Client: The target is the bacterial addiction module toxin RelE: MKVIRFLGDSLKCLRSFPEGARQDSGYQLDKVQRGEQPDDFKPMPSIGKGVEEIRIWDESGTFRIIYTARLADAVFVLHAFQKKTQATSRKDIDLAKFRYSELMKVFK

The starting nanobody, numbered sequentially along its chain, is: QLQLVESGGGLVQAGGSMRLSCAASRNANLAVMGWHRQAPGKQRELVAKITRSLARYADSVKGRFTISRDNTKNTVYLQMNSLKVEDTAVYYCAARVFGSDKTYWGQGTQVTVSS

Modelled complex:
Amino acid sequence: MKVIRFLGDSLKCLRSFPEGARQDSGYQLDKVQRGEQPDDFKPMPSIGKGVEEIRIWDESGTFRIIYTARLADAVFVLHAFQKKTQATSRKDIDLAKFRYSELMKVFK
Amino acid sequence: QLQLVESGGGLVQAGGSMRLSCAASRNANLAVMGWHRQAPGKQRELVAKITRSLARYADSVKGRFTISRDNTKNTVYLQMNSLKVEDTAVYYCAARVFGSDKTYWGQGTQVTVSS
């Protein structure tokens, strides 16, 4: 079972989700730690190789968790956020890209 | 275009049971399916949802309702037991295709629980 590491404020963001979205997020991240795929996800190659987005549909809205599990024996959570009325916002993508680039410096 | 068609609604006495069905018009990779309801004068609320591996329920229906899906028929079911007058509502099927941001909705089926 892979360890999980939350980059930047991603844990704080995930903990701020409404209870249903938080519990669902934990369930899906636990699946990824066991080497399974999330029930709903999207590859995010624009952020980086092996980066994916977990997609959570909750009664209070739509939530996303951007992560990679392709580096070392760990799951790295790059960002967690509630999706507004737009497609994944540029700010959220850019933050995940930044955190991925900082992470890659460790694995150069 | 994906269409969702609900069936199985009607009139039932309190304490009774009813099973709702919702069929998708074509084979699609449905990541989540669910049931919402809207009582007169109230906002639509989630009743239950089911992914490929996780089912969740509104607190008001836990222990009484069971959601299930048959992927070979692209169909989701809601088994409603121990029905109460408060369960009276129009019940809507909803689904999302894997990797999509779009929610598809059915037209609704009336469930009326009489005392």

Consultant: Every structure and outcome here is a computed prediction, not a measurement.

Client: The binder's Phe98, in CDR3, rests against target Asp39, Asp40 and Phe41. Any binding benefit from F98Y?

Consultant: None. It's a large predicted liability, with no reliable placement of the binder. The added hydroxyl may be hard to accommodate in this setting.

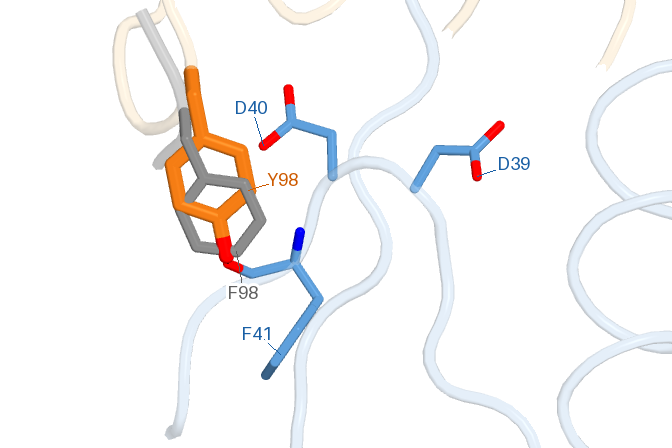
F98Y beside target Asp39, Asp40 and Phe41, with the old side chain gray, the new one orange and target residues blue. Throughout, dashed lines are the polar contacts of just the one model drawn; some don't hold up in repeat predictions, and the text doesn't count them.

Client: Binder Arg52 grazes target Asp39. The Gly99 backbone hydrogen-bonds to target Asp40 and Arg55, and the Ser100 backbone to Arg55. Tell me whether R52Q/G99Y/S100D affects binding.

Consultant: It seems to: predicted binding weakens sharply, and no convincing complex forms. Replacing glycine could distort the loop, but these swaps aren't separated here.

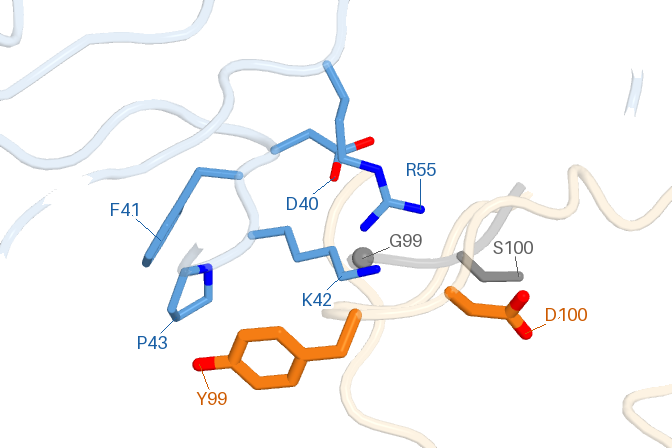
G99Y/S100D with target Asp40, Phe41, Lys42, Pro43 and Arg55.

Client: Binder Asp101 forms salt bridges with target Arg55, Arg64 and Lys83. Is binding preserved, improved, or reduced following D101Y?

Consultant: Greatly reduced in the prediction, which leaves the docking uncertain. Neutral tyrosine probably cannot replace a carboxylate in that positive cluster.

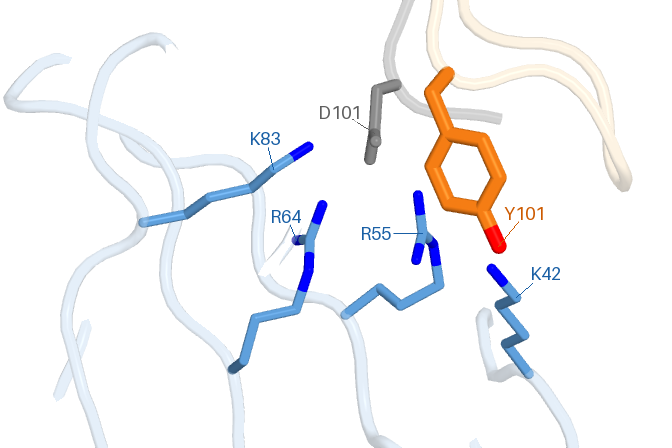
D101Y, overlaid on the earlier design's pose, with target Lys42, Arg55, Arg64 and Lys83.

Client: Any benefit from S100D alone, where the binder's backbone meets target Arg55?

Consultant: None. Expected binding falls steeply, without a dependable pose. An acid near arginine sounds attractive, but it may disturb the loop shape behind that backbone bond.

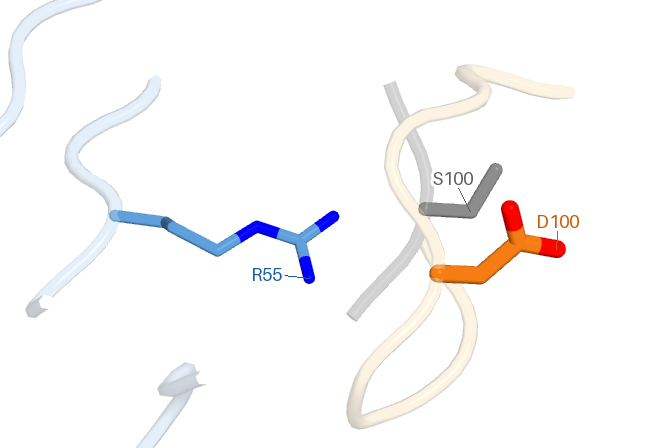
S100D with target Arg55.

Client: Binder Ser53, in CDR2, lies against target Tyr27 and hydrogen-bonds to it, Lys31 and Asp39. Tell me whether S53M affects binding.

Consultant: It seems to: modelled binding is far weaker, and the arrangement is unresolved. Methionine lacks the hydroxyl and is probably too long for this polar spot.

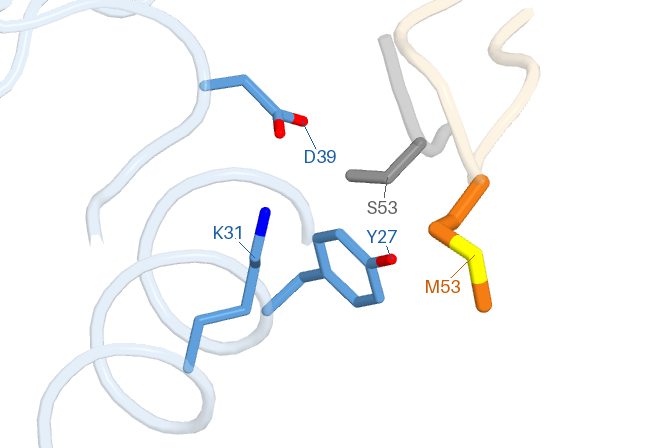
S53M with target Tyr27, Lys31 and Asp39.

Client: Back to binder Phe98, against target Asp39, Asp40 and Phe41. Is binding preserved, improved, or reduced following F98D?

Consultant: Much reduced, by prediction, with no trustworthy complex. The swap removes a ring and brings negative charge toward the target's aspartates, both plausible costs.

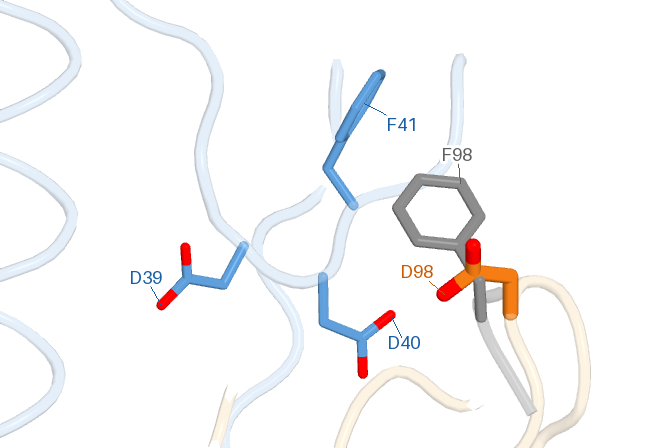
F98D with target Asp39, Asp40 and Phe41.

Client: Binder Leu54, in CDR2, touches Asp24 and Tyr27 on a target helix. Any binding benefit from L54Y?

Consultant: Yes, a predicted benefit, so this variant replaces the start as the current lead. Tyr54 keeps both contacts and adds a hydrogen bond to Asp24, which likely helps. Binder Arg56 also leaves target Gln23, touching Gly20 and forming salt bridges with Asp58 and Glu59.

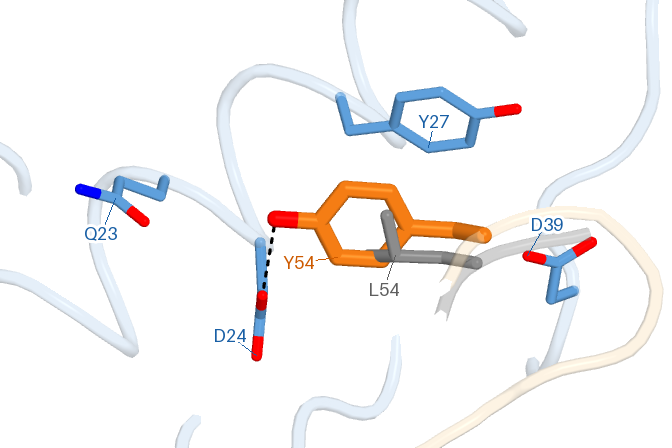
L54Y with target Gln23, Asp24, Tyr27 and Asp39.

Client: In the current lead, Val32 in CDR1 touches target Trp57, Tyr54 holds the helix, and Phe98 covers the target's Asp39 loop. Tell me whether V32A/Y54S/F98D affects binding.

Consultant: It seems to: computed binding weakens greatly, with no clear docking. Every swap removes packing surface, though their individual costs are unknown.

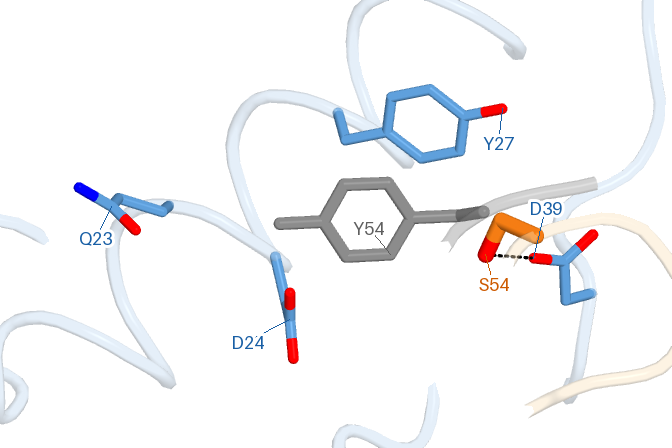
Y54S with target Gln23, Asp24, Tyr27 and Asp39.

Client: Binder Ser53 bonds to target Tyr27, Lys31 and Asp39, Phe98 meets the Asp39 loop, and Ser100 bonds to Arg55. Is binding preserved, improved, or reduced following S53G/F98D/S100P?

Consultant: Reduced, in the prediction. Asp98 forms a salt bridge with target Arg55 and touches Trp57, but Gly53 and Pro100 make no lasting contact. Binder Arg56, Arg96 and Gly99 lose their links to target Glu59, Thr62 and Asp40, respectively. The losses apparently outweigh the gains.

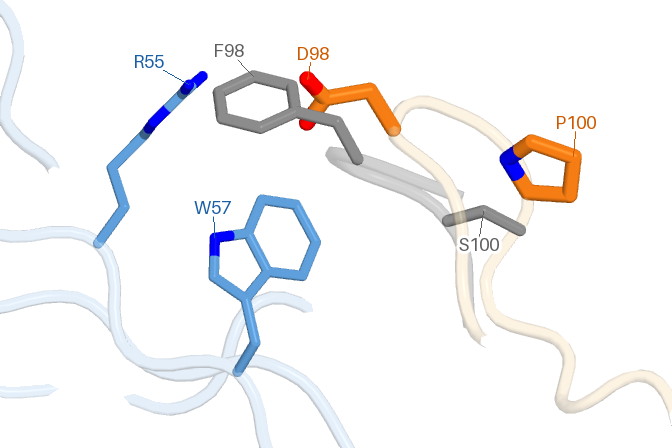
F98D/S100P with target Arg55 and Trp57, the old binder overlaid on the new pose.

Client: Binder Val32 meets target Trp57, Tyr54 meets Asp24 and Tyr27, and Gly99 bonds to Asp40 and Arg55. Any benefit from V32Y/Y54A/G99D?

Consultant: None. It's a severe predicted liability, leaving no credible pose. Crowding at 32, lost packing at 54 or strain at 99 could each contribute.

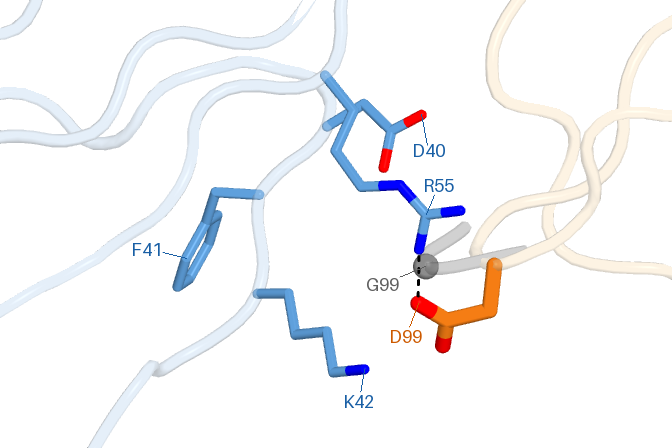
G99D with target Asp40, Phe41, Lys42 and Arg55.

Client: Binder Thr51 touches and hydrogen-bonds to target Asp39. Tell me whether T51A affects binding.

Consultant: It seems to: predicted binding weakens. Ala51 still touches Asp39 without the bond, and binder Ser53 loses its packing against target Tyr27. The hydroxyl probably helps seat CDR2.

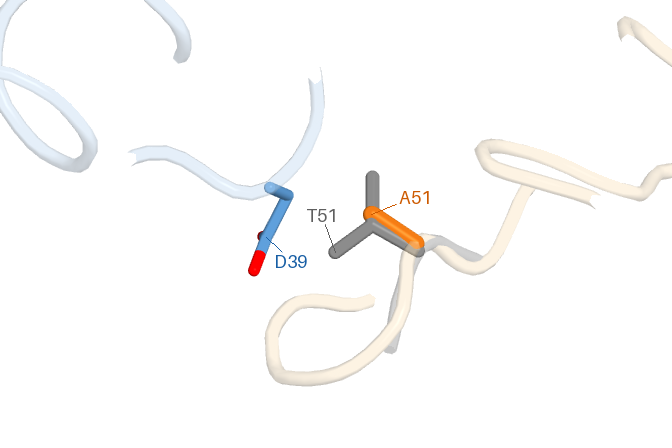
T51A with target Asp39.

Client: Binder Ser53 and Tyr54 grip the target helix around Tyr27, while Phe98 lies on the Asp39 loop. Is binding preserved, improved, or reduced following S53T/Y54S/F98D?

Consultant: Heavily reduced, as modelled, with no settled placement. Losing both rings may explain it, so threonine itself can't be judged.

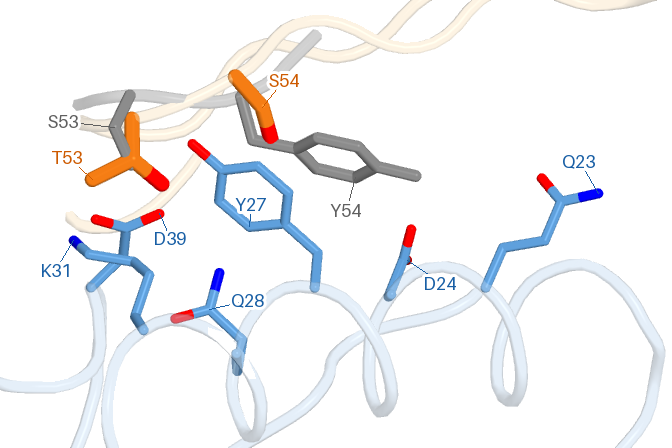
S53T/Y54S, overlaid on the earlier design's pose, with target Gln23, Asp24, Tyr27, Gln28, Lys31 and Asp39.

Client: Binder Phe98 still contacts target Asp39, Asp40 and Phe41. Any benefit from F98Y now that Tyr54 is present?

Consultant: None. It's a predicted liability against the current lead. Tyr98 keeps Asp40 and Phe41 and hydrogen-bonds to the Phe41 backbone, but loses Asp39, possibly a poor exchange.

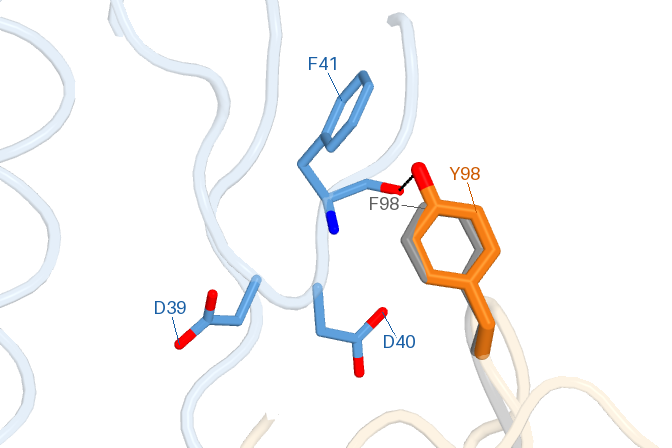
F98Y with target Asp39, Asp40 and Phe41.

Client: Binder Tyr54 sits against target Asp24 and Tyr27, hydrogen-bonding to Asp24. Tell me whether Y54K affects binding.

Consultant: It seems to: expected binding weakens drastically. Lys54 touches Tyr27 but makes no salt bridge with Asp24. Binder Ser53 loses its Tyr27 packing, and Arg56 its bridge to target Glu59. Shape seems to matter more here than opposite charge.

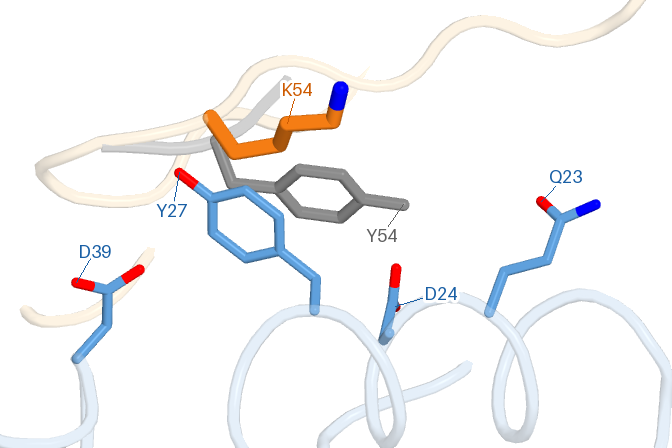
Y54K with target Gln23, Asp24, Tyr27 and Asp39.

Client: Binder Met33, in CDR1, has no persistent target contact. Is binding preserved, improved, or reduced following M33L?

Consultant: Reduced, by prediction. Leu33 has none either. Binder Leu46 gains a backbone bond to target Glu59, while Arg56 loses its Glu59 bridge and touches Gln23. These contacts don't clearly explain the decline.

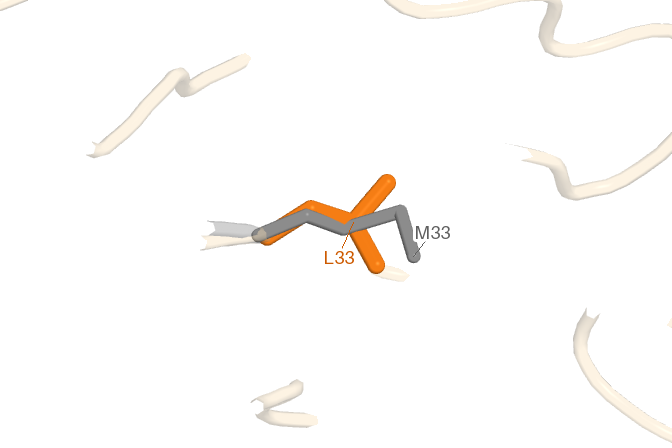
M33L, with no target residue near enough to draw.

Client: Binder Leu30 makes no stable target contact, Val32 touches target Trp57, and Phe98 meets Asp39, Asp40 and Phe41. Any binding benefit from L30D/V32N/F98Y?

Consultant: Yes, a predicted benefit, making this the current lead. Asp30 stays off the interface, Asn32 keeps Trp57 and hydrogen-bonds to Asp40, and Tyr98 rests on Asp39 and Asp40. Binder Arg52 gains packing against target Asp39, and Arg56 against Gln23. Binder Ala31 leaves Asp40, and Arg96 no longer sits near the target's like-charged Arg64. Since F98Y alone hurts, its companions probably compensate or change its fit, but neither can be credited individually.

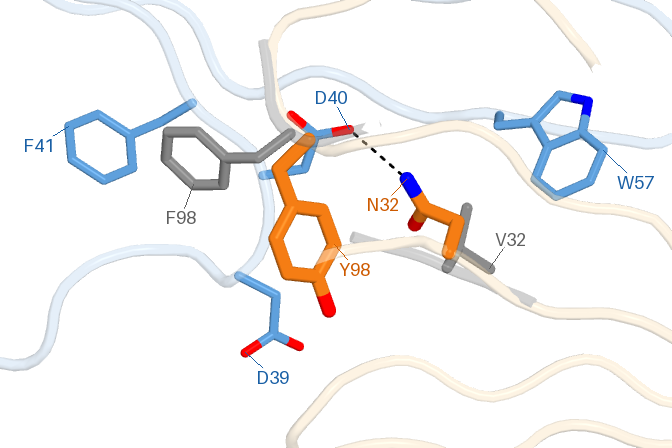
V32N/F98Y with target Asp39, Asp40, Phe41 and Trp57.

Client: Which design is best overall?

Consultant: The one carrying L30D/V32N/L54Y/F98Y, with a confidently modelled interface and far better predicted binding than the start: QLQLVESGGGLVQAGGSMRLSCAASRNANDANMGWHRQAPGKQRELVAKITRSYARYADSVKGRFTISRDNTKNTVYLQMNSLKVEDTAVYYCAARVYGSDKTYWGQGTQVTVSS

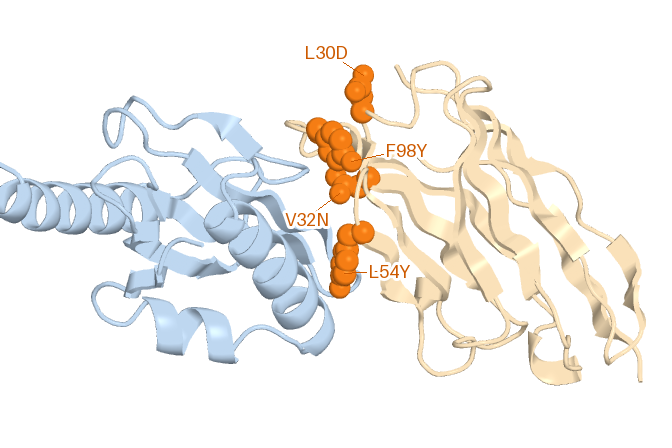
The final complex, with the target pale blue, the binder pale orange and side chains differing from the start as orange spheres.

Client: What does this target want from a binder?

Consultant: In CDR2, the predictions favor small hydroxyl side chains at 51 and 53 near target Asp39, and tyrosine at 54 against Asp24 and Tyr27. Binder Lys49 and Arg56 pair with target acids, though neither is varied. In CDR3, they favor an aromatic ring at 98, Gly99 and Ser100 for backbone bonds, and aspartate at 101 facing target Arg55, Arg64 and Lys83. Binder Asn32, Ala94, Arg96 and Thr103 surround target Trp57. Tyrosine at 98 is favored only alongside Asp30 and Asn32.

The predictions argue against alanine at 51, methionine at 53, lysine at 54, aspartate at 98 or 100, and tyrosine at 101. They also favor keeping Met33, although it lacks a lasting target contact.